Client: My starting design is a nanobody against the bacterial HTH-type transcriptional regulator SinR, with residues numbered sequentially along each chain.

Target: MSNNFYTLLGKKIFCLRKSQKLSREKFAEIAGINDYYLGEIERGEKKASIDILLKISKTLNIKIHELLNLE

Starting design: QVQLQESGGGLVQAGGSLRLSCAASGTISSDDILGWYRQAPGKEREFVAAIIGGRIKIYADSVKGRFTISRDNAKNTVYLQMNSLKPEDTAVYYCAVIVFYSGYDDVRYYWGQGTQVTVSS

Structure prediction before any mutation:
Amino acid sequence: MSNNFYTLLGKKIFCLRKSQKLSREKFAEIAGINDYYLGEIERGEKKASIDILLKISKTLNIKIHELLNLE
Amino acid sequence: QVQLQESGGGLVQAGGSLRLSCAASGTISSDDILGWYRQAPGKEREFVAAIIGGRIKIYADSVKGRFTISRDNAKNTVYLQMNSLKPEDTAVYYCAVIVFYSGYDDVRYYWGQGTQVTVSS
Repeated sequence: MSNNFYTLLGKKIFCLRKSQKLSREKFAEIAGINDYYLGEIERGEKKASIDILLKISKTLNIKIHELLNLE
Repeated sequence: QVQLQESGGGLVQAGGSLRLSCAASGTISSDDILGWYRQAPGKEREFVAAIIGGRIKIYADSVKGRFTISRDNAKNTVYLQMNSLKPEDTAVYYCAVIVFYSGYDDVRYYWGQGTQVTVSS
């Protein structure tokens, strides 16, 4: 598979954030995570820890297993 | 460069259905986000739906359960099936390709020209 799990996850996070009409800066503020790190995650450049993914899923108002389901 | 052409818009009564098509020309990566946005008069362009990697589908809350995005691999075409249409869905609908460039500086949007959807009550 040429696609990387973190690449697809990052793009999913980007789209979910956009669907909630939140800028990266505002989303990061609400989630309590670093704005630059969120940018790296959305671009697939970092493997977010489970702790960070829990913060992202709570801010998106979805379960973490829904966030991580890339099927 | 990517060029996009929407079709399938029109006038429909509330409760009706429409299917929008977006034909893409040029190179589109399997990783690219293909999506639909809409803009009602006097409002900002807003996200409607996206398909990522040909399989991951994301919807705005306002359309969830009513709209379905899909992609035809053979035709390089993305579709938006719109069911149970409401007057609030009236807008110009834009197809988009969203590209994350290797320079990591930018997210780049490629837009179609738009197709009008009008839902009468």

How does it sit?

Consultant: The structures are computed, and so are the binding outcomes drawn from their interfaces; nothing is measured. The nanobody lies mainly along one target helix. Its I33, I52, I56 and I58 cover the stretch from L8 to L16, while its I98, F100 and V107 gather around the target's F14. In the framework, F47 rests on the target's S19, and E46 forms a salt bridge with the target's K21.

Client: The first mutant has A to K at position 50 and Y to F at position 109. A50 grazes the target's C15, and Y109 its F14 and K18. Do these edits weaken binding?

Consultant: Yes, predicted binding is far weaker, with no reliable pose. A long, charged lysine may fit poorly beside C15, though the lost tyrosine hydroxyl could also matter.

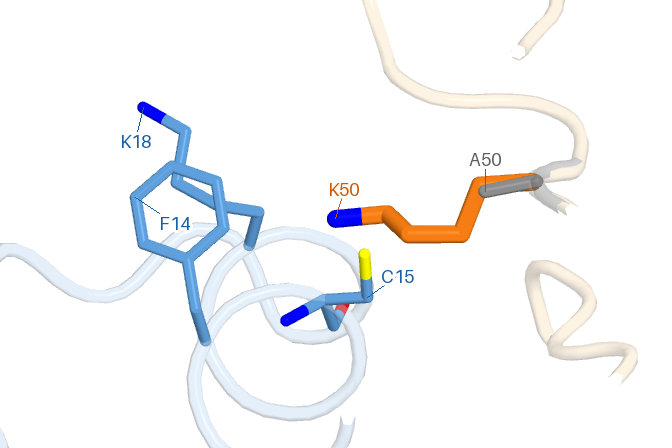
A to K at position 50, overlaid on the earlier pose near target F14, C15 and K18, with the old side chain gray, the new orange and the target blue. Here and below, any dashes link polar atoms that lie close in one sampled model; the description keeps to bonds found in a majority of the models.

Client: Take Y to R at position 59 and Y to V at position 104. These tyrosines brush the target's S19 and R43, respectively. Does the association become less stable?

Consultant: Yes, it is predicted to be less stable, and the placement is uncertain. Such light contacts don't explain the loss.

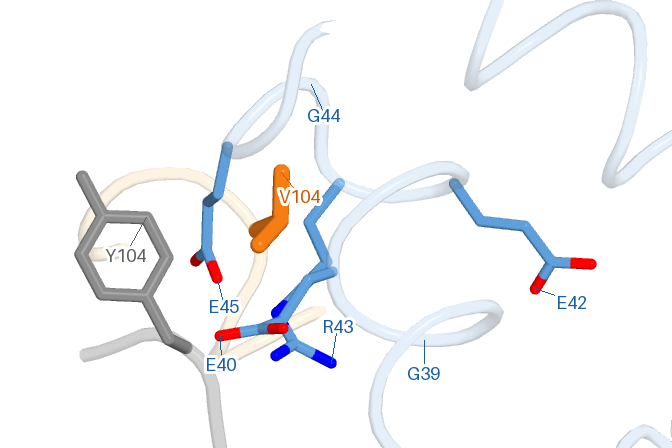
Y to V at position 104, overlaid on the earlier pose near target E42, R43 and E45.

Client: Next are I to F at position 56 and Y to N at position 104. I56 lies against the target's L8, K12 and L70, and Y104 skims its R43. Can this be regarded as beneficial?

Consultant: No, it looks highly detrimental in the model, leaving no dependable pose. The site between those leucines may suit isoleucine's shape better than a ring, but the asparagine could share the blame.

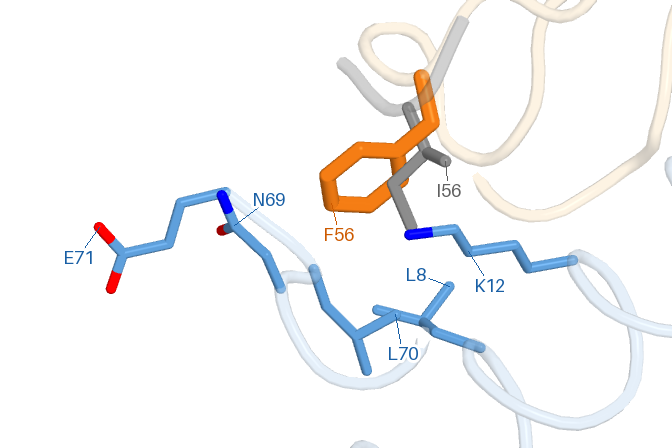
I to F at position 56, with target L8, K12 and L70.

Client: Suppose someone swapped in I to V at position 58 and Y to D at position 109. I58 contacts the target's K12, C15 and L16, while Y109 grazes F14 and K18. Would that be an upgrade?

Consultant: No, a large predicted downgrade, without a settled pose. Both side chains shrink, but the contacts don't reveal why this combination fares badly.

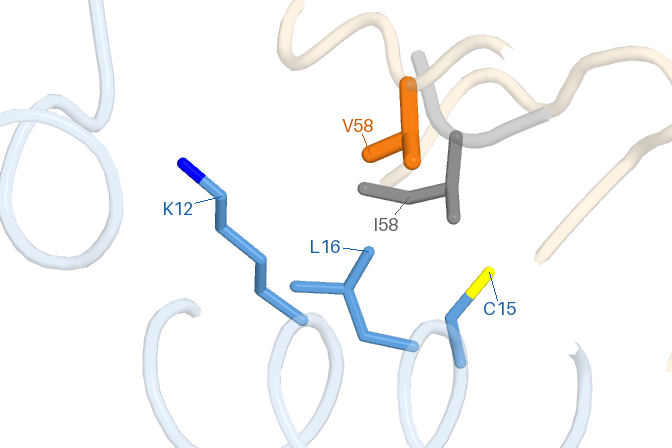
I to V at position 58, with target K12, C15 and L16.

Client: How do V to I at position 107 and Y to W at position 109 alter recognition? V107 rests on the target's F14, and Y109 lightly meets F14 and K18.

Consultant: Predicted recognition worsens sharply, and no convincing pose emerges. Enlarging both residues may crowd the space around F14.

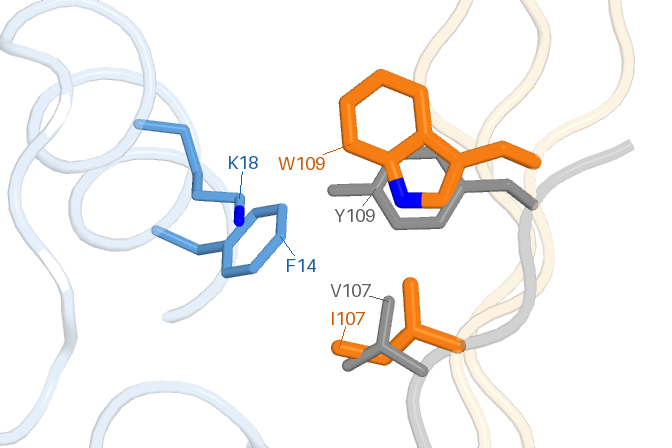
V to I at position 107 and Y to W at position 109, with target F14 and K18.

Client: Consider S to L at position 30 and F to N at position 100. S30 has no lasting contact, while F100 sits against the target's K11, F14, E42 and R43. Is binding weakened?

Consultant: Yes, greatly, according to the prediction, which offers no trustworthy pose. A small polar asparagine probably cannot replace the ring's broad contact, although the leucine's effect isn't separated out.

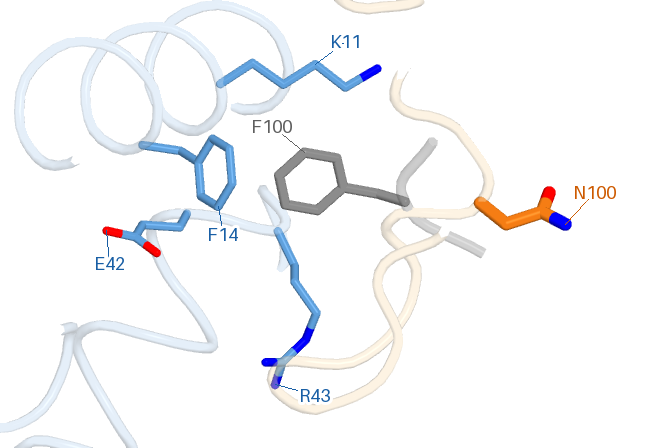
F to N at position 100, overlaid on the earlier pose near target K11, F14, E42 and R43.

Client: This mutant has I to F at position 98 and F to V at position 100. Both original residues touch the target's F14, and F100 also reaches K11, E42 and R43. Is the complex less stable?

Consultant: Yes, computed stability falls steeply and the pose is unresolved. Valine is hydrophobic but short, and a ring at 98 apparently cannot stand in for one at 100.

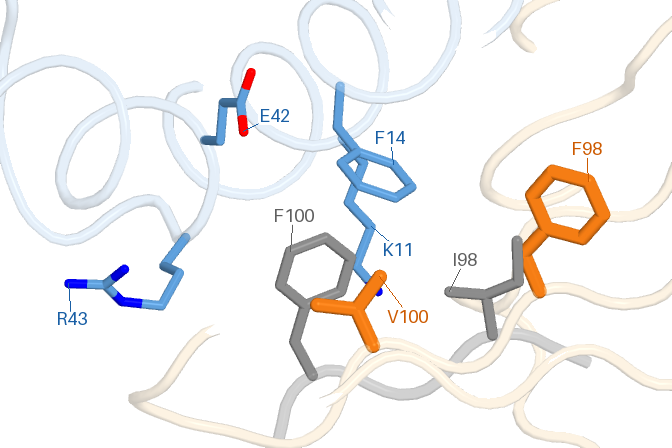
I to F at position 98 and F to V at position 100, with target K11, F14, E42 and R43.

Client: Would Y to W at position 59 and I to L at position 98 benefit engagement? Y59 just reaches the target's S19, and I98 leans on its F14.

Consultant: No, they are predicted to be very detrimental, with no clear placement. Leucine lacks isoleucine's branching next to the backbone and tryptophan adds bulk; either might disturb the fit.

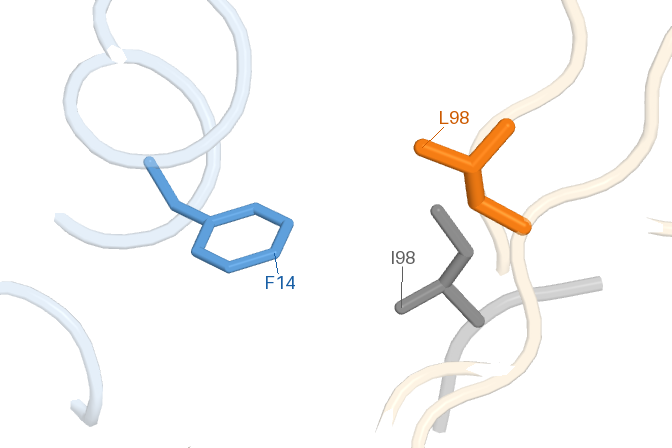
I to L at position 98, with target F14.

Client: Suppose we use I to V at position 56 and F to L at position 100. I56 meets the target's L8, K12 and L70, and F100 its K11, F14, E42 and R43. An upgrade?

Consultant: No, a severe downgrade in the model, again without a reliable pose. Both positions stay hydrophobic, which suggests that size and shape matter too. The starting design remains the running best.

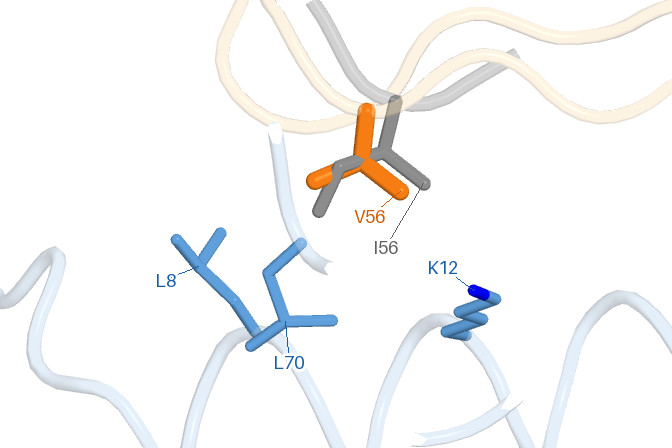
I to V at position 56, with target L8, K12 and L70.

Client: What do D to R at position 106 and Y to D at position 109 do to recognition? D106 has no regular contact, and Y109 brushes the target's F14 and K18.

Consultant: Predicted recognition improves, making this the running best. D109 forms a salt bridge with the target's K18, while R106 makes no consistent contact. The binder's E44 replaces E46 as the partner of K21, and its F47 gains C15, while its I52 loses C15 and I58 loses K12. Pairing an acid with K18 plausibly helps, but the same aspartate fared badly alongside V58, so context seems to matter.

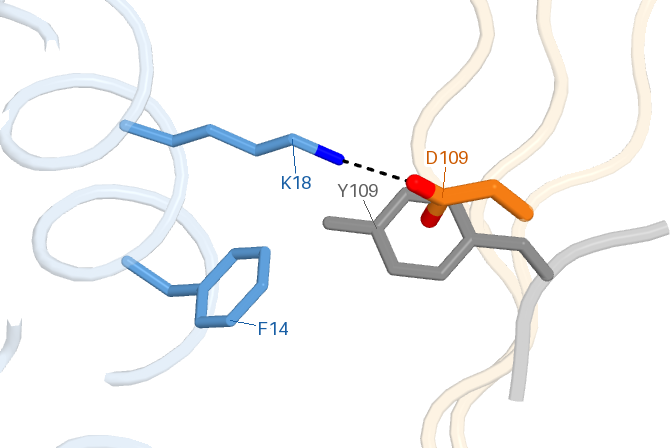
Y to D at position 109, with target F14 and K18.

Client: On that background, take I to V at position 58 and I to F at position 98. I58 now touches the target's C15 and L16, and I98 its F14 and K18. Does binding weaken?

Consultant: No, predicted binding looks about the same, so neither edit is kept. V58 only grazes L16, and F98 keeps F14 but loses K18. Those contacts may be dispensable here, or the edits may offset each other.

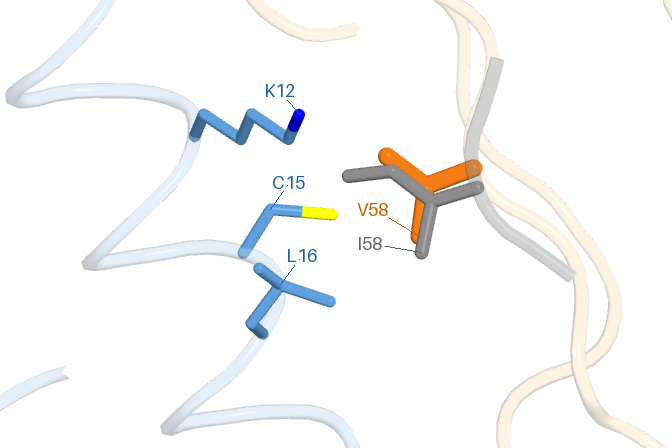
I to V at position 58, with target K12, C15 and L16.

Client: Now D to Y at position 31 and F to K at position 100. The backbone of D31 hydrogen-bonds to the target's K11, and F100 lies on K11 and F14. Do these destabilise the association?

Consultant: Yes, the modelled association is far less stable, with no credible pose. Trading a ring for a positive charge near K11 could be costly, as could removing the nearby acid.

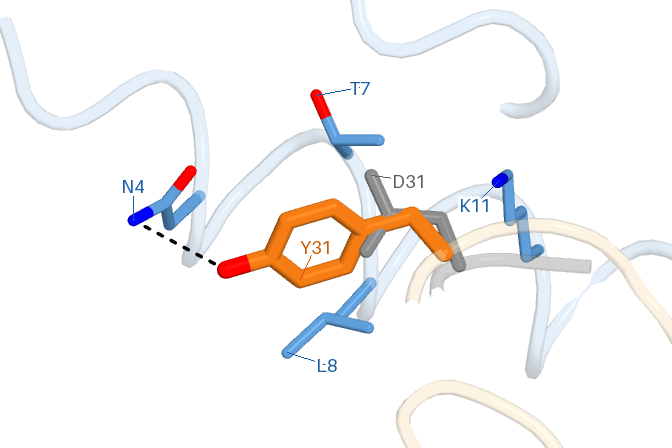
D to Y at position 31, with target T7, L8 and K11.

Client: Can G to N at position 53 and R to E at position 108 be considered beneficial? G53 skims the target's L8, and R108 has no sustained contact.

Consultant: No, they are detrimental in the prediction. N53 packs against L8 and hydrogen-bonds to K11, which the binder's Y104 also engages; E108 finds no steady partner. However, the binder's I33 loses K11, F47 loses C15 and V107 loses F14. The new polar contacts probably don't repay that lost packing.

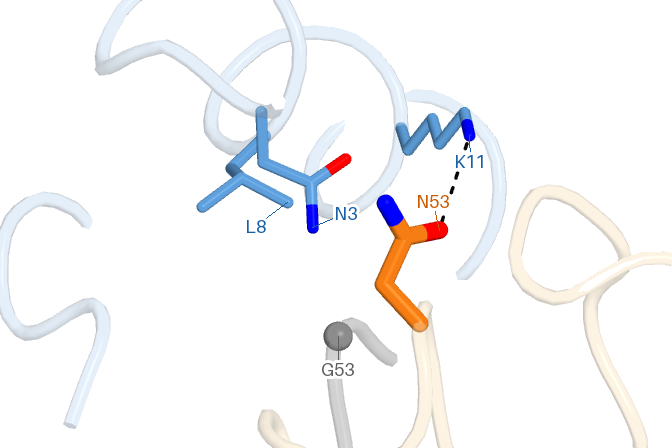
G to N at position 53, with target N3, L8 and K11.

Client: Suppose someone introduced I to V at position 58 and V to P at position 107. I58 sits on the target's C15 and L16, and V107 on its F14. Would that be an upgrade?

Consultant: Yes, a large predicted upgrade, and the new running best. V58 and P107 keep those same contacts. The binder's F47 gains K18, its I52 regains C15, and E46 takes the K21 salt bridge back from E44. Proline may stiffen CDR3 in a shape that suits F14. V58 brought no gain in its other pairings, which hints at the proline without isolating it.

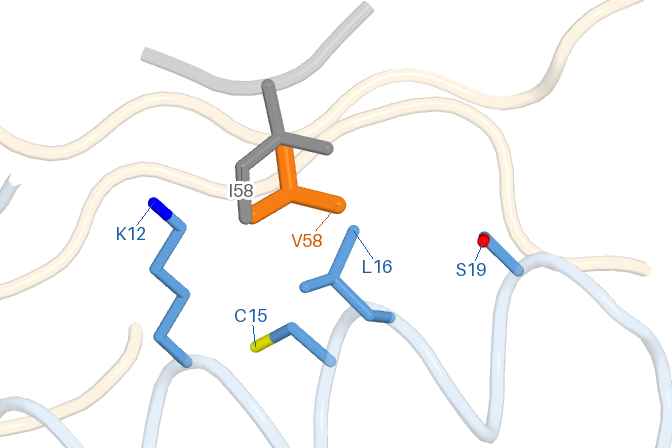
I to V at position 58, with target K12, C15, L16 and S19.

Client: How is recognition altered by I to T at position 98 and Y to E at position 104? I98 contacts the target's F14, and Y104 grazes its R43.

Consultant: Modelled recognition improves, and this becomes the running best. T98 stays on F14, E104 only brushes R43, and the binder's Y37 now meets K18. Threonine preserves the branching in a smaller side chain, and glutamate may suit the positive charge nearby, though no salt bridge appears. Their contributions can't be separated.

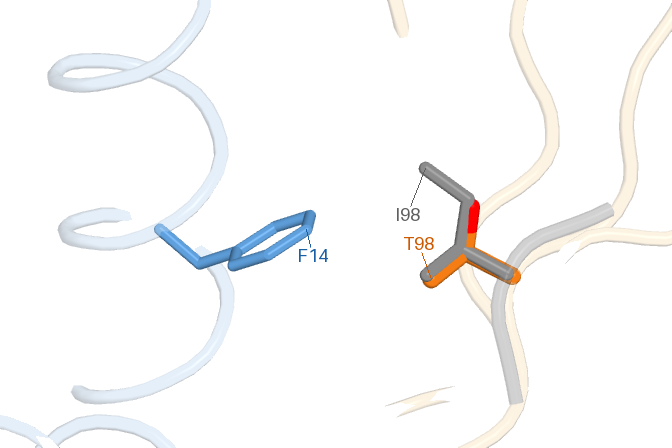
I to T at position 98, with target F14.

Client: Take D to F at position 31 and D to Q at position 105. Here D31 has a salt bridge and a backbone hydrogen bond to the target's K11, and D105 binds R24 and R43 in both ways. Is binding weaker?

Consultant: Yes, it is predicted to weaken, so the running best stands. The backbone bonds survive, and F31 adds packing on the target's T7 and L8. But both positions lose their salt bridges, and the binder's R106 loses its own with E25. Charge pairing seems worth more here than the added hydrophobic contact.

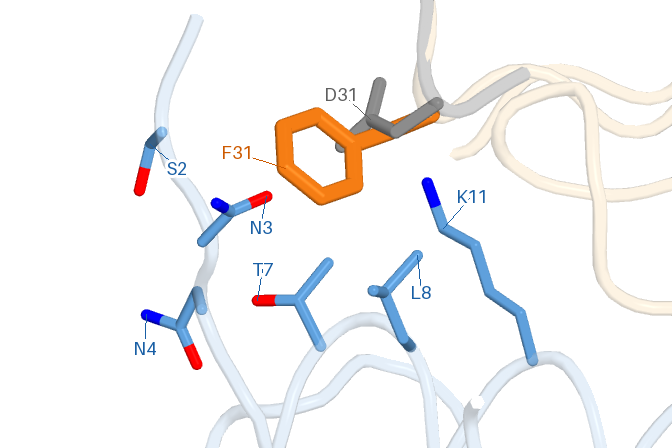
D to F at position 31, with target T7, L8 and K11.

Client: Do D to E at position 32 and I to H at position 33 make the association less stable? D32 just reaches the target's K11, while I33 nestles against K11, F14 and C15.

Consultant: Yes, far less stable in the prediction, with no dependable pose. A polar histidine probably suits that largely hydrophobic spot poorly, though the longer acid may contribute.

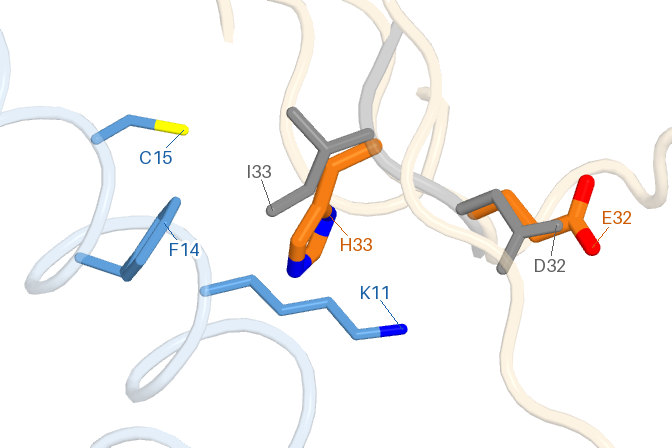
D to E at position 32 and I to H at position 33, overlaid on the earlier pose near target K11, F14 and C15.

Client: Which design is best overall?

Consultant: The one carrying V58, T98, E104, R106, P107 and D109. It is predicted to bind far better than the start, with a confidently modelled interface.

Final design: QVQLQESGGGLVQAGGSLRLSCAASGTISSDDILGWYRQAPGKEREFVAAIIGGRIKVYADSVKGRFTISRDNAKNTVYLQMNSLKPEDTAVYYCAVTVFYSGEDRPRDYWGQGTQVTVSS

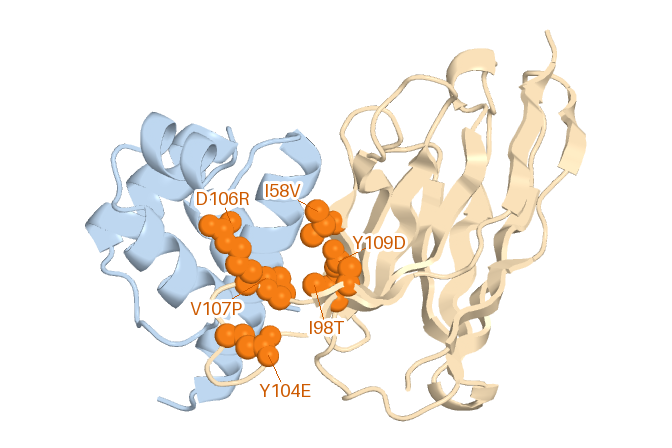
The whole final complex, with the target pale blue, the binder pale orange and the changed side chains as orange spheres.

Client: So what does this target want from a binder?

Consultant: The predictions favor close packing along the target's L8 to L16, bordered by acids. On the binder, that means isoleucines at 33, 52 and 56, a small branched hydrophobe at 58, and F47 against the target's C15, K18 and S19. Around the target's F14, they favor phenylalanine at 100, flanked by compact T98 and P107.

At the edges, the binder's D31 pairs with K11, E46 with K21, and D105 with R24 and R43. Its R106 pairs with E25, despite lying near the like-charged R24. D109 arrived with a predicted gain, but its bridge to K18 isn't among the final contacts.

The predictions argue against replacing F100, I33 or I56, neutralising D31 and D105 together, or trading central packing for new hydrogen bonds. Every mutant carried paired edits, so these preferences are inferences, and an edit that fares badly with one partner may do well with another.